Client: The target is a thioesterase domain-containing protein from Gammaproteobacteria.

Target sequence: MYHLRVPQTEEELDAYYQFRWEMLRKPLHHPKGSERDAWDAMAHHQMVMDEEGNLVAVGRLYINADNEASIRFMAVHPSVQDKGLGTLMAMTLESVARQEGVKRVTCSAREDAVEFFAKLGFVNQGGNHNPANHADPSFFDDQTHRHAG

Starting binder: MSDDDDDDYPWAFDAPDDDPEERKREELDELREFLEFAKKNPGGTISPSALLQQLEYFEGLMASSEDDEERELARRIYDILTERLEAAR

This is the structural model for those sequences.
């Protein structure tokens, strides 16, 4: 059984950022601290814990000054990847964006994650081998149109 | 999955940053974006607690970064945010 929650206490936030570094930066040999940026102070954070209280997934939604949302720092522990937790996290962050009334939601996706986001309705903007090229809008129809980045 | 040395993270959707030049470029671009954000937003809509967290982040970059442009961008942002913190008091 898995529990979705917002990290609130200092201990929860420490675990949240530690998990982010372990999943997304440590394997690339990036130093501690590289998992954070200045946007964290204003972003929406989500985490998933197992029934033993272990952190197994994280994600962040940031809403910019133009009322556009960006999903970043999404990770799921390898031991539970076939449990739908990536979908749960992405849908939860999108729901937060919808509650905030944003114009669109984009994400920056690794090459091997592009298909995952495409299945969730994000439209690939063409930068297949360079994730920095993925975060462009494709359509507006006035509603919650998704963009994979 | 992937066939690289760092390839066992299939639900990690931030770009893998195997190329140090590309990583530095991306880090600098994030700072340039934040600098523009800081210039355009007076800080009045951000809580003092969040503002202090941002100041702490940039203070760390100024102290620890080995990249001259990174330190200079951090310093410029820090100065803007410090002025806003003082104005909010």
């Amino acid at each position: 059984m898995y529990h979705l929650r917002v990290p609130q206490t200092e201990e929860e936030l420490d675990a949240y950022y530690q998990f982010r570094w372990e999943m997304l930066r440590k394997p690339l040999h990036h130093p501690k601290g590289s998992e954070r940026d200045a946007w964290d102070a204003m972003a929406h954070h989500q985490m998933v814990m197992d029934e033993e209280g272990n952190l197994v997934a994280v994600g962040r939604l940031y809403i910019n000054a133009d009322n556009e949302a960006s999903i970043r720092f999404m990770a799921v522990h390898p031991s539970v990847q076939d449990k739908g937790l990536g979908t749960l996290m992405a849908m939860t962050l999108e729901s937060v964006a919808r509650q905030e009334g944003v114009k669109r939601v984009t994400c920056s996706a690794r090459e091997d994650a592009v298909e995952f986001f495409a299945k969730l309705g994000f439209v690939n903007q063409g930068g297949n081998h360079n994730p920095a090229n993925h975060a462009d809008p494709s359509f507006f129809d006035d509603q919650t149109h998704r963009h994979a980045g | 999955m992937s066939d690289d040395d760092d390839d066992d993270y299939p639900w990690a959707f931030d770009a893998p940053d195997d190329d140090p030049e590309e990583r530095k470029r991306e880090e600098l671009d994030e700072l340039r974006e934040f600098l523009e954000f800081a210039k355009k937003n007076p800080g009045g809509t951000i809580s003092p607690s969040a503002l202090l967290q941002q100041l702490e982040y940039f203070e760390g970059l100024m102290a620890s970064s080995e990249d001259d442009e990174e330190r200079e961008l951090a310093r410029r942002i820090y100065d803007i945010l410090t002025e806003r913190l003082e104005a909010a008091r």

Consultant: All structures and binding outcomes here are computed predictions, with no measurements behind them.

Client: Does W11M, in the binder's opening loop, disrupt association with the target?

Consultant: No, predicted association is essentially unaffected, so the starting design remains the running best. W11 lies against the target's V76, Q81 and F116. In a shifted pose, M11 meets M23 and P78 instead and forms a backbone hydrogen bond with V76. Binder Y9 gains contacts while binder D14 loses its salt bridge to target R25, so gains and losses may cancel.

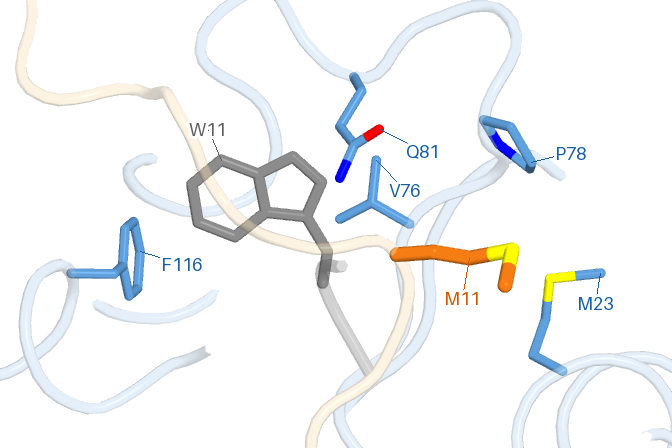
W11M, with the old side chain gray, the new one orange, and target residues M23, V76, P78, Q81 and F116 blue. Only one of the repeated predictions is pictured each time, with dashes for its possible hydrogen bonds; some don't hold up in repeat predictions, and the text doesn't count them.

Client: Is binding lower or higher after I46P, in the loop between the binder's helices?

Consultant: Higher, by prediction, and this mutant becomes the running best. Both side chains rest on target M42, so proline may help by stiffening the loop. Elsewhere, binder A15, P16 and E33 gain contacts with target R110, H30 and Y62 respectively, although the D14 salt bridge to target R25 goes.

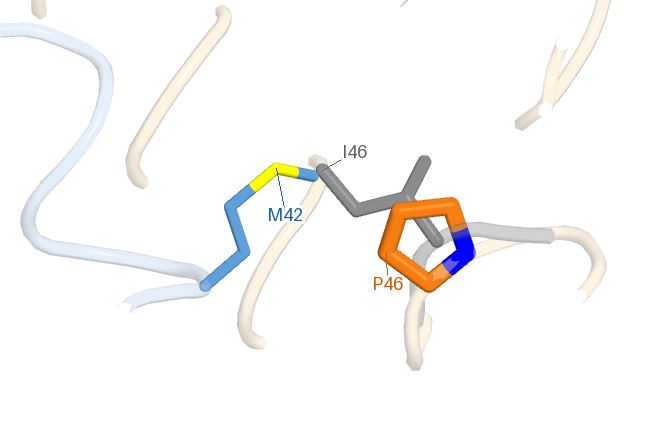
I46P beside target M42.

Client: Do P10R, A15Y and E30T together give the target a stronger partner than the running best?

Consultant: Yes, a far stronger predicted partner, and all three carry forward. In the opening loop, R10 gives up proline's contact with target D112 and only grazes V76 and Q81, while Y15 keeps alanine's contact with target R110 and adds L28. In the first helix, E30 forms a salt bridge with target R72 but sits near the negative D37; neutral T30 simply rests against D37. Relieved repulsion and a larger surface at position 15 could both help, but no change can be credited alone.

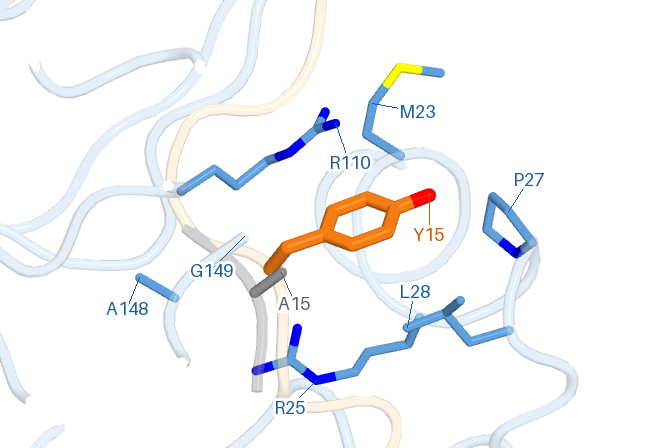
A15Y among target residues including R25, P27, L28 and R110.

Client: Would you keep or drop F37D, in the binder's first helix?

Consultant: Drop it; predicted binding suffers badly. F37 covers the target's W39, M42, N64 and A65, whereas the aspartate mutant has no reliable modelled pose. A small charged group is probably a poor substitute for a ring on this largely nonpolar patch.

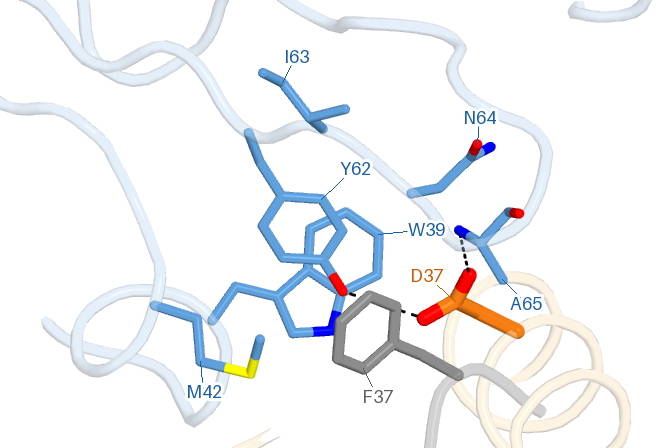
F37D with target W39, M42, N64 and A65.

Client: Does S49L, in the binder's second helix, outperform the running best?

Consultant: Yes, it is predicted to bind better, and it carries forward. Serine has no lasting contact, while leucine reaches the target's T9, E10 and L13, plausibly burying more nonpolar surface. The pose also shifts: binder T45 gains a hydrogen bond to the backbone of target A41, and binder E33 leaves target Y62.

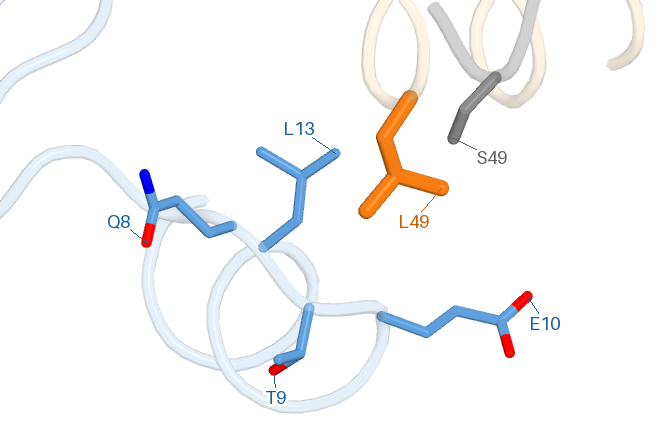
S49L near target T9, E10 and L13, with the old binder laid onto the new pose.

Client: Choose one label for P16V with Q54S: beneficial, detrimental or neutral.

Consultant: Beneficial in the prediction, so both join the running best. In the opening loop, V16 retains proline's contacts with target R25 and H30 but loses L28. In the second helix, Q54 hydrogen-bonds to target R36 and the D37 backbone; the shorter S54 bonds to the A41 backbone instead. Binder A12 also gains a backbone hydrogen bond to target R110. Either change could be responsible.

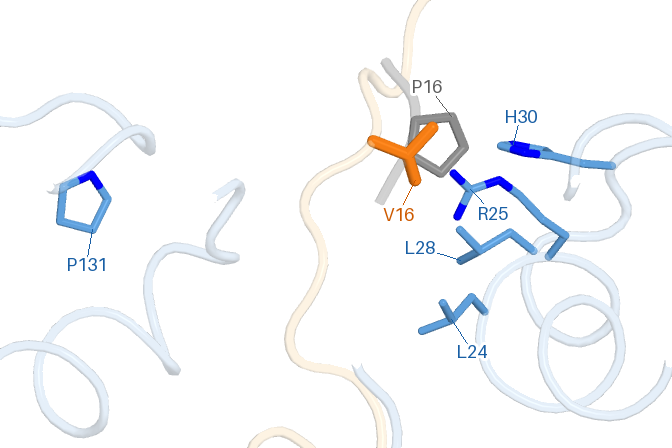
P16V beside target R25, L28 and H30.

Client: Does W11V disrupt association with the target?

Consultant: No, modelled association is about the same, and W11 stays. In the running best, W11 touches target P78 and makes a backbone hydrogen bond with V76. Valine preserves both and adds M23, suggesting that the large ring is dispensable.

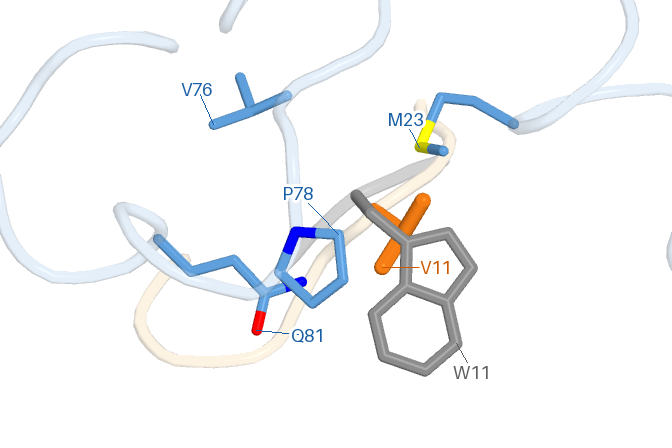
W11V with target M23, V76 and P78.

Client: Is binding lower or higher after D8E, V16L and L51Y?

Consultant: Neither; the prediction is essentially the same, so none is kept. In the opening loop, E8 loses D8's backbone hydrogen bond to target R110, and L16 holds target R25 but lets go of H30. In the second helix, Y51 adds target M42 to leucine's contact with A41. Binder R23 also loses its hydrogen bond to target H30. These effects may be small or may offset one another.

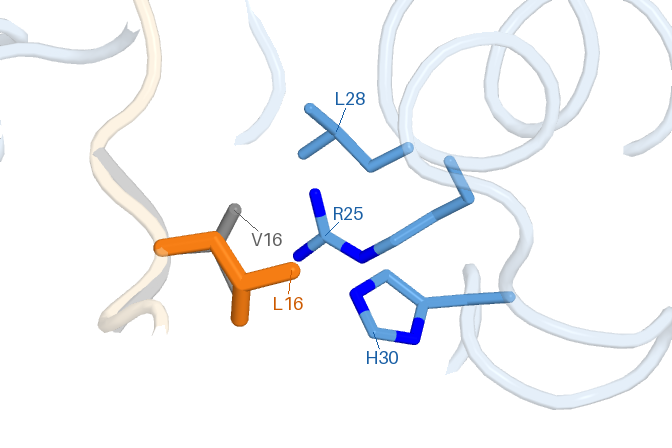
V16L near target R25, L28 and H30.

Client: Does Y9L, in the opening loop, give the target a stronger partner?

Consultant: No, an equivalent one by prediction, so Y9 stays. Tyrosine only brushes target D112, whereas leucine settles against P27, L28 and R110. The added contacts bring no evident benefit, and they don't reveal why.

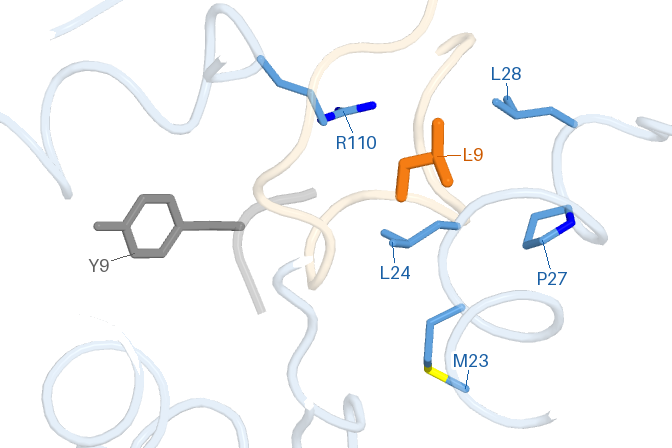
Y9L near target P27, L28 and R110, with the old binder laid onto the new pose.

Client: Would you keep or drop D7Y, near the binder's N-terminus?

Consultant: Either way; predicted binding doesn't shift, and the running best stands. Neither aspartate nor tyrosine holds a stable contact with the target, which probably explains why trading a charge for a ring matters so little.

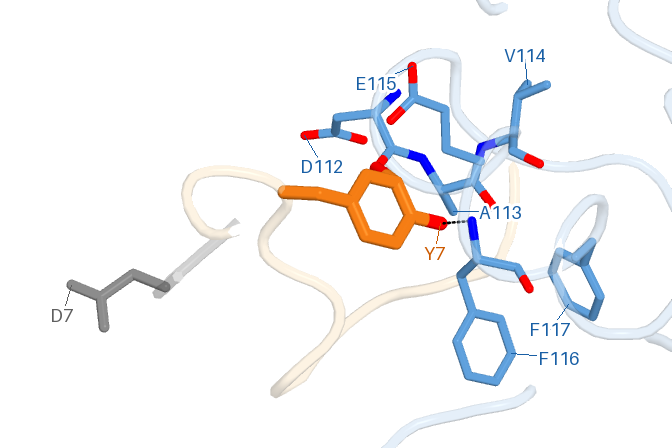
D7Y and target residues D112 through F117, with the old binder laid onto the new pose.

Client: Does F37Y outperform the running best?

Consultant: No, they are predicted to perform alike, so F37 stays. Tyrosine covers the same target residues, W39, M42, N64 and A65. Set beside the aspartate mutant, this suggests that the patch wants a broad ring and tolerates an added hydroxyl.

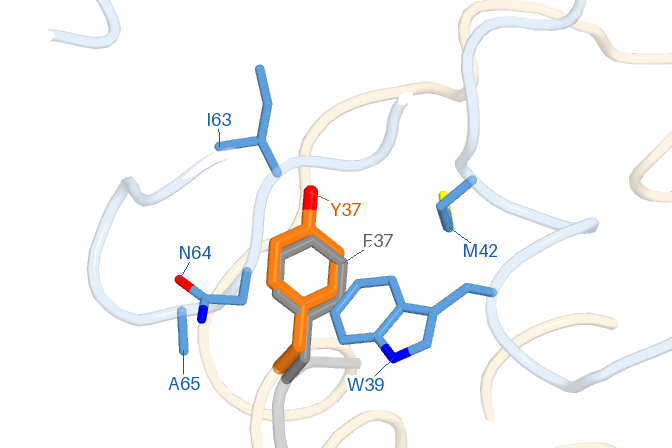
F37Y against target W39, M42, N64 and A65.

Client: Which label fits L51F: beneficial, detrimental or neutral?

Consultant: Neutral, as modelled, and L51 stays. Leucine touches target A41, and phenylalanine extends to M42, just as tyrosine does. Leucine seems to supply all the useful bulk at this spot.

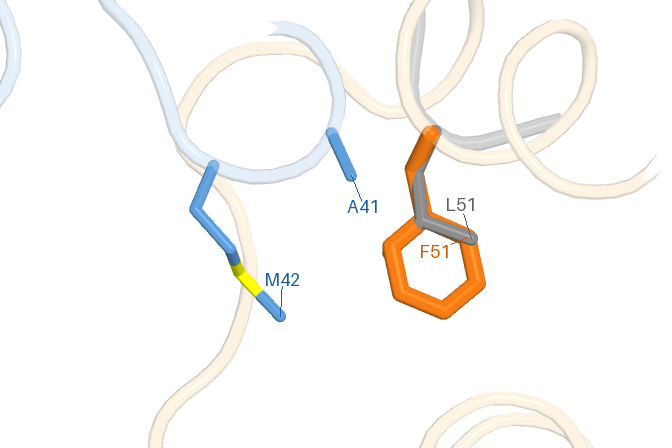
L51F beside target A41 and M42.

Client: Do R23K and E33M, both in the first helix, disrupt association?

Consultant: Yes, predicted association is weakened, and both are dropped. K23 still touches target H30 but lacks arginine's hydrogen bond to it, and M33 only skims target W39, which E33 lies against. Binder V16 also loses target H30. Looser contact at either site could be the cause, though the mutant containing V16L loses those same H30 interactions without a net penalty.

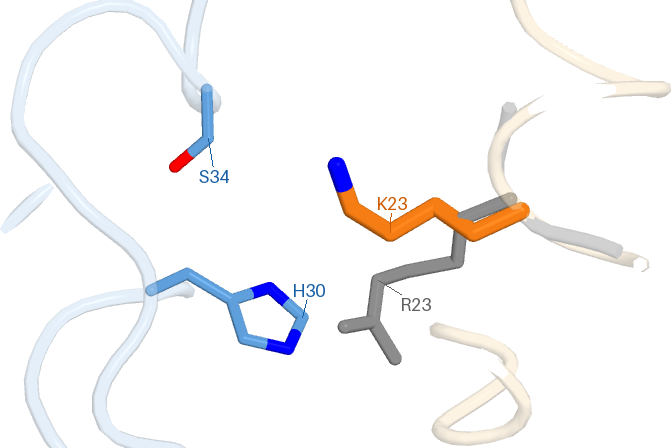
R23K near target H30 and S34.

Client: Is binding lower or higher after W11N?

Consultant: Neither; expected binding is about level, so W11 remains. Even polar asparagine keeps the contact with target P78 and the backbone hydrogen bond with V76. With methionine and valine also tolerated, the main chain appears to matter more here than the side chain.

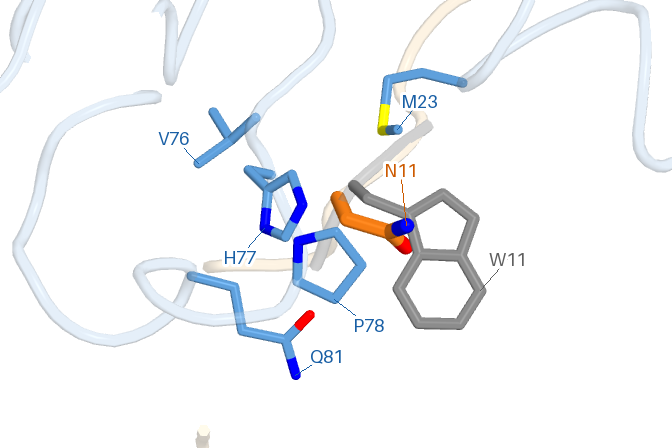
W11N with target V76, H77 and P78.

Client: Does Q53S, in the second helix, give the target a stronger partner?

Consultant: No, a comparable one in the prediction, and Q53 stays. Glutamine leans on target L13 and hydrogen-bonds to target D14. Serine gives up both and bonds to target R36, so one polar contact may compensate for another.

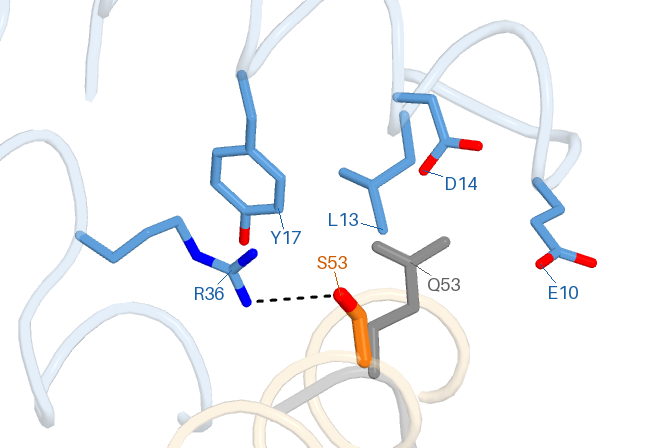
Q53S among target L13, D14 and R36.

Client: Would you keep or drop the combination of Y9L, W11N and F13Y?

Consultant: Either way; computed binding barely moves, so the running best is unchanged. Here L9 only grazes target D112 and F116, and N11 keeps tryptophan's contacts. Further along the loop, Y13 preserves F13's backbone hydrogen bonds with target M74 and R110 and its fit against M74, V76, A113, F116 and F117, adding A75. That nonpolar site seems to accept either ring.

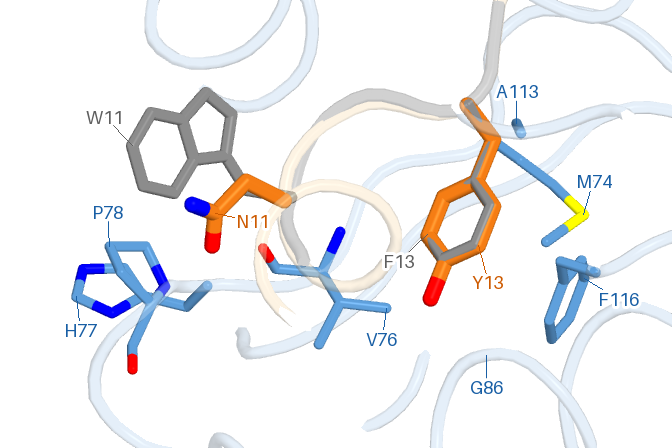
F13Y and W11N with target residues including M74, V76, P78, A113 and F116.

Client: Which design is best overall?

Consultant: The one carrying P10R, A15Y, P16V, E30T, I46P, S49L and Q54S. It is predicted to bind far better than the starting design, with a confidently modelled interface.

Final binder: MSDDDDDDYRWAFDYVDDDPEERKREELDTLREFLEFAKKNPGGTPSPLALLQSLEYFEGLMASSEDDEERELARRIYDILTERLEAAR

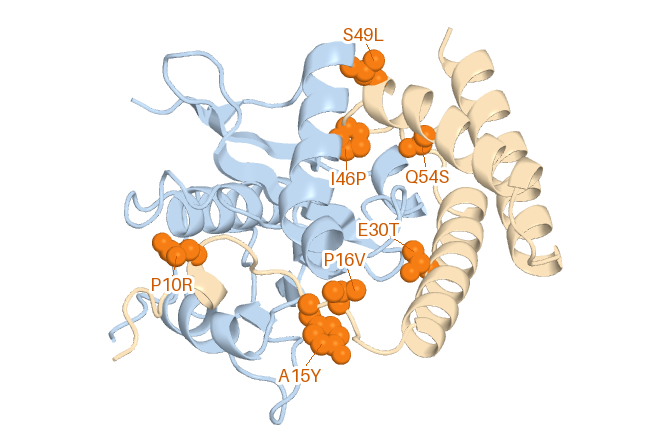
The final complex, with the target pale blue, the binder pale orange, and side chains that differ from the start as orange spheres.

Client: What does this target want from a binder?

Consultant: The predictions favor an opening loop that hydrogen-bonds through its backbone to target V76, M74, R110 and S108. That loop holds an aromatic ring at binder position 13, against target F116 and F117, and an acid at 14, paired with target R25 and R72, though that acid is never varied. Binder positions 7, 9 and 11 are permissive.

On the helical side, they favor phenylalanine or tyrosine at 37, beside binder F34, over target W39 and M42, with proline at 46 and leucine at 49, the latter reaching target T9 and L13. Binder Y15, V16, T30 and S54 are worth retaining, but their support comes only from combined changes.

They argue against aspartate at 37, against pairing R23K with E33M and, more tentatively, against an acid at 30, near target D37. Extra bulk at 51 brings no predicted gain.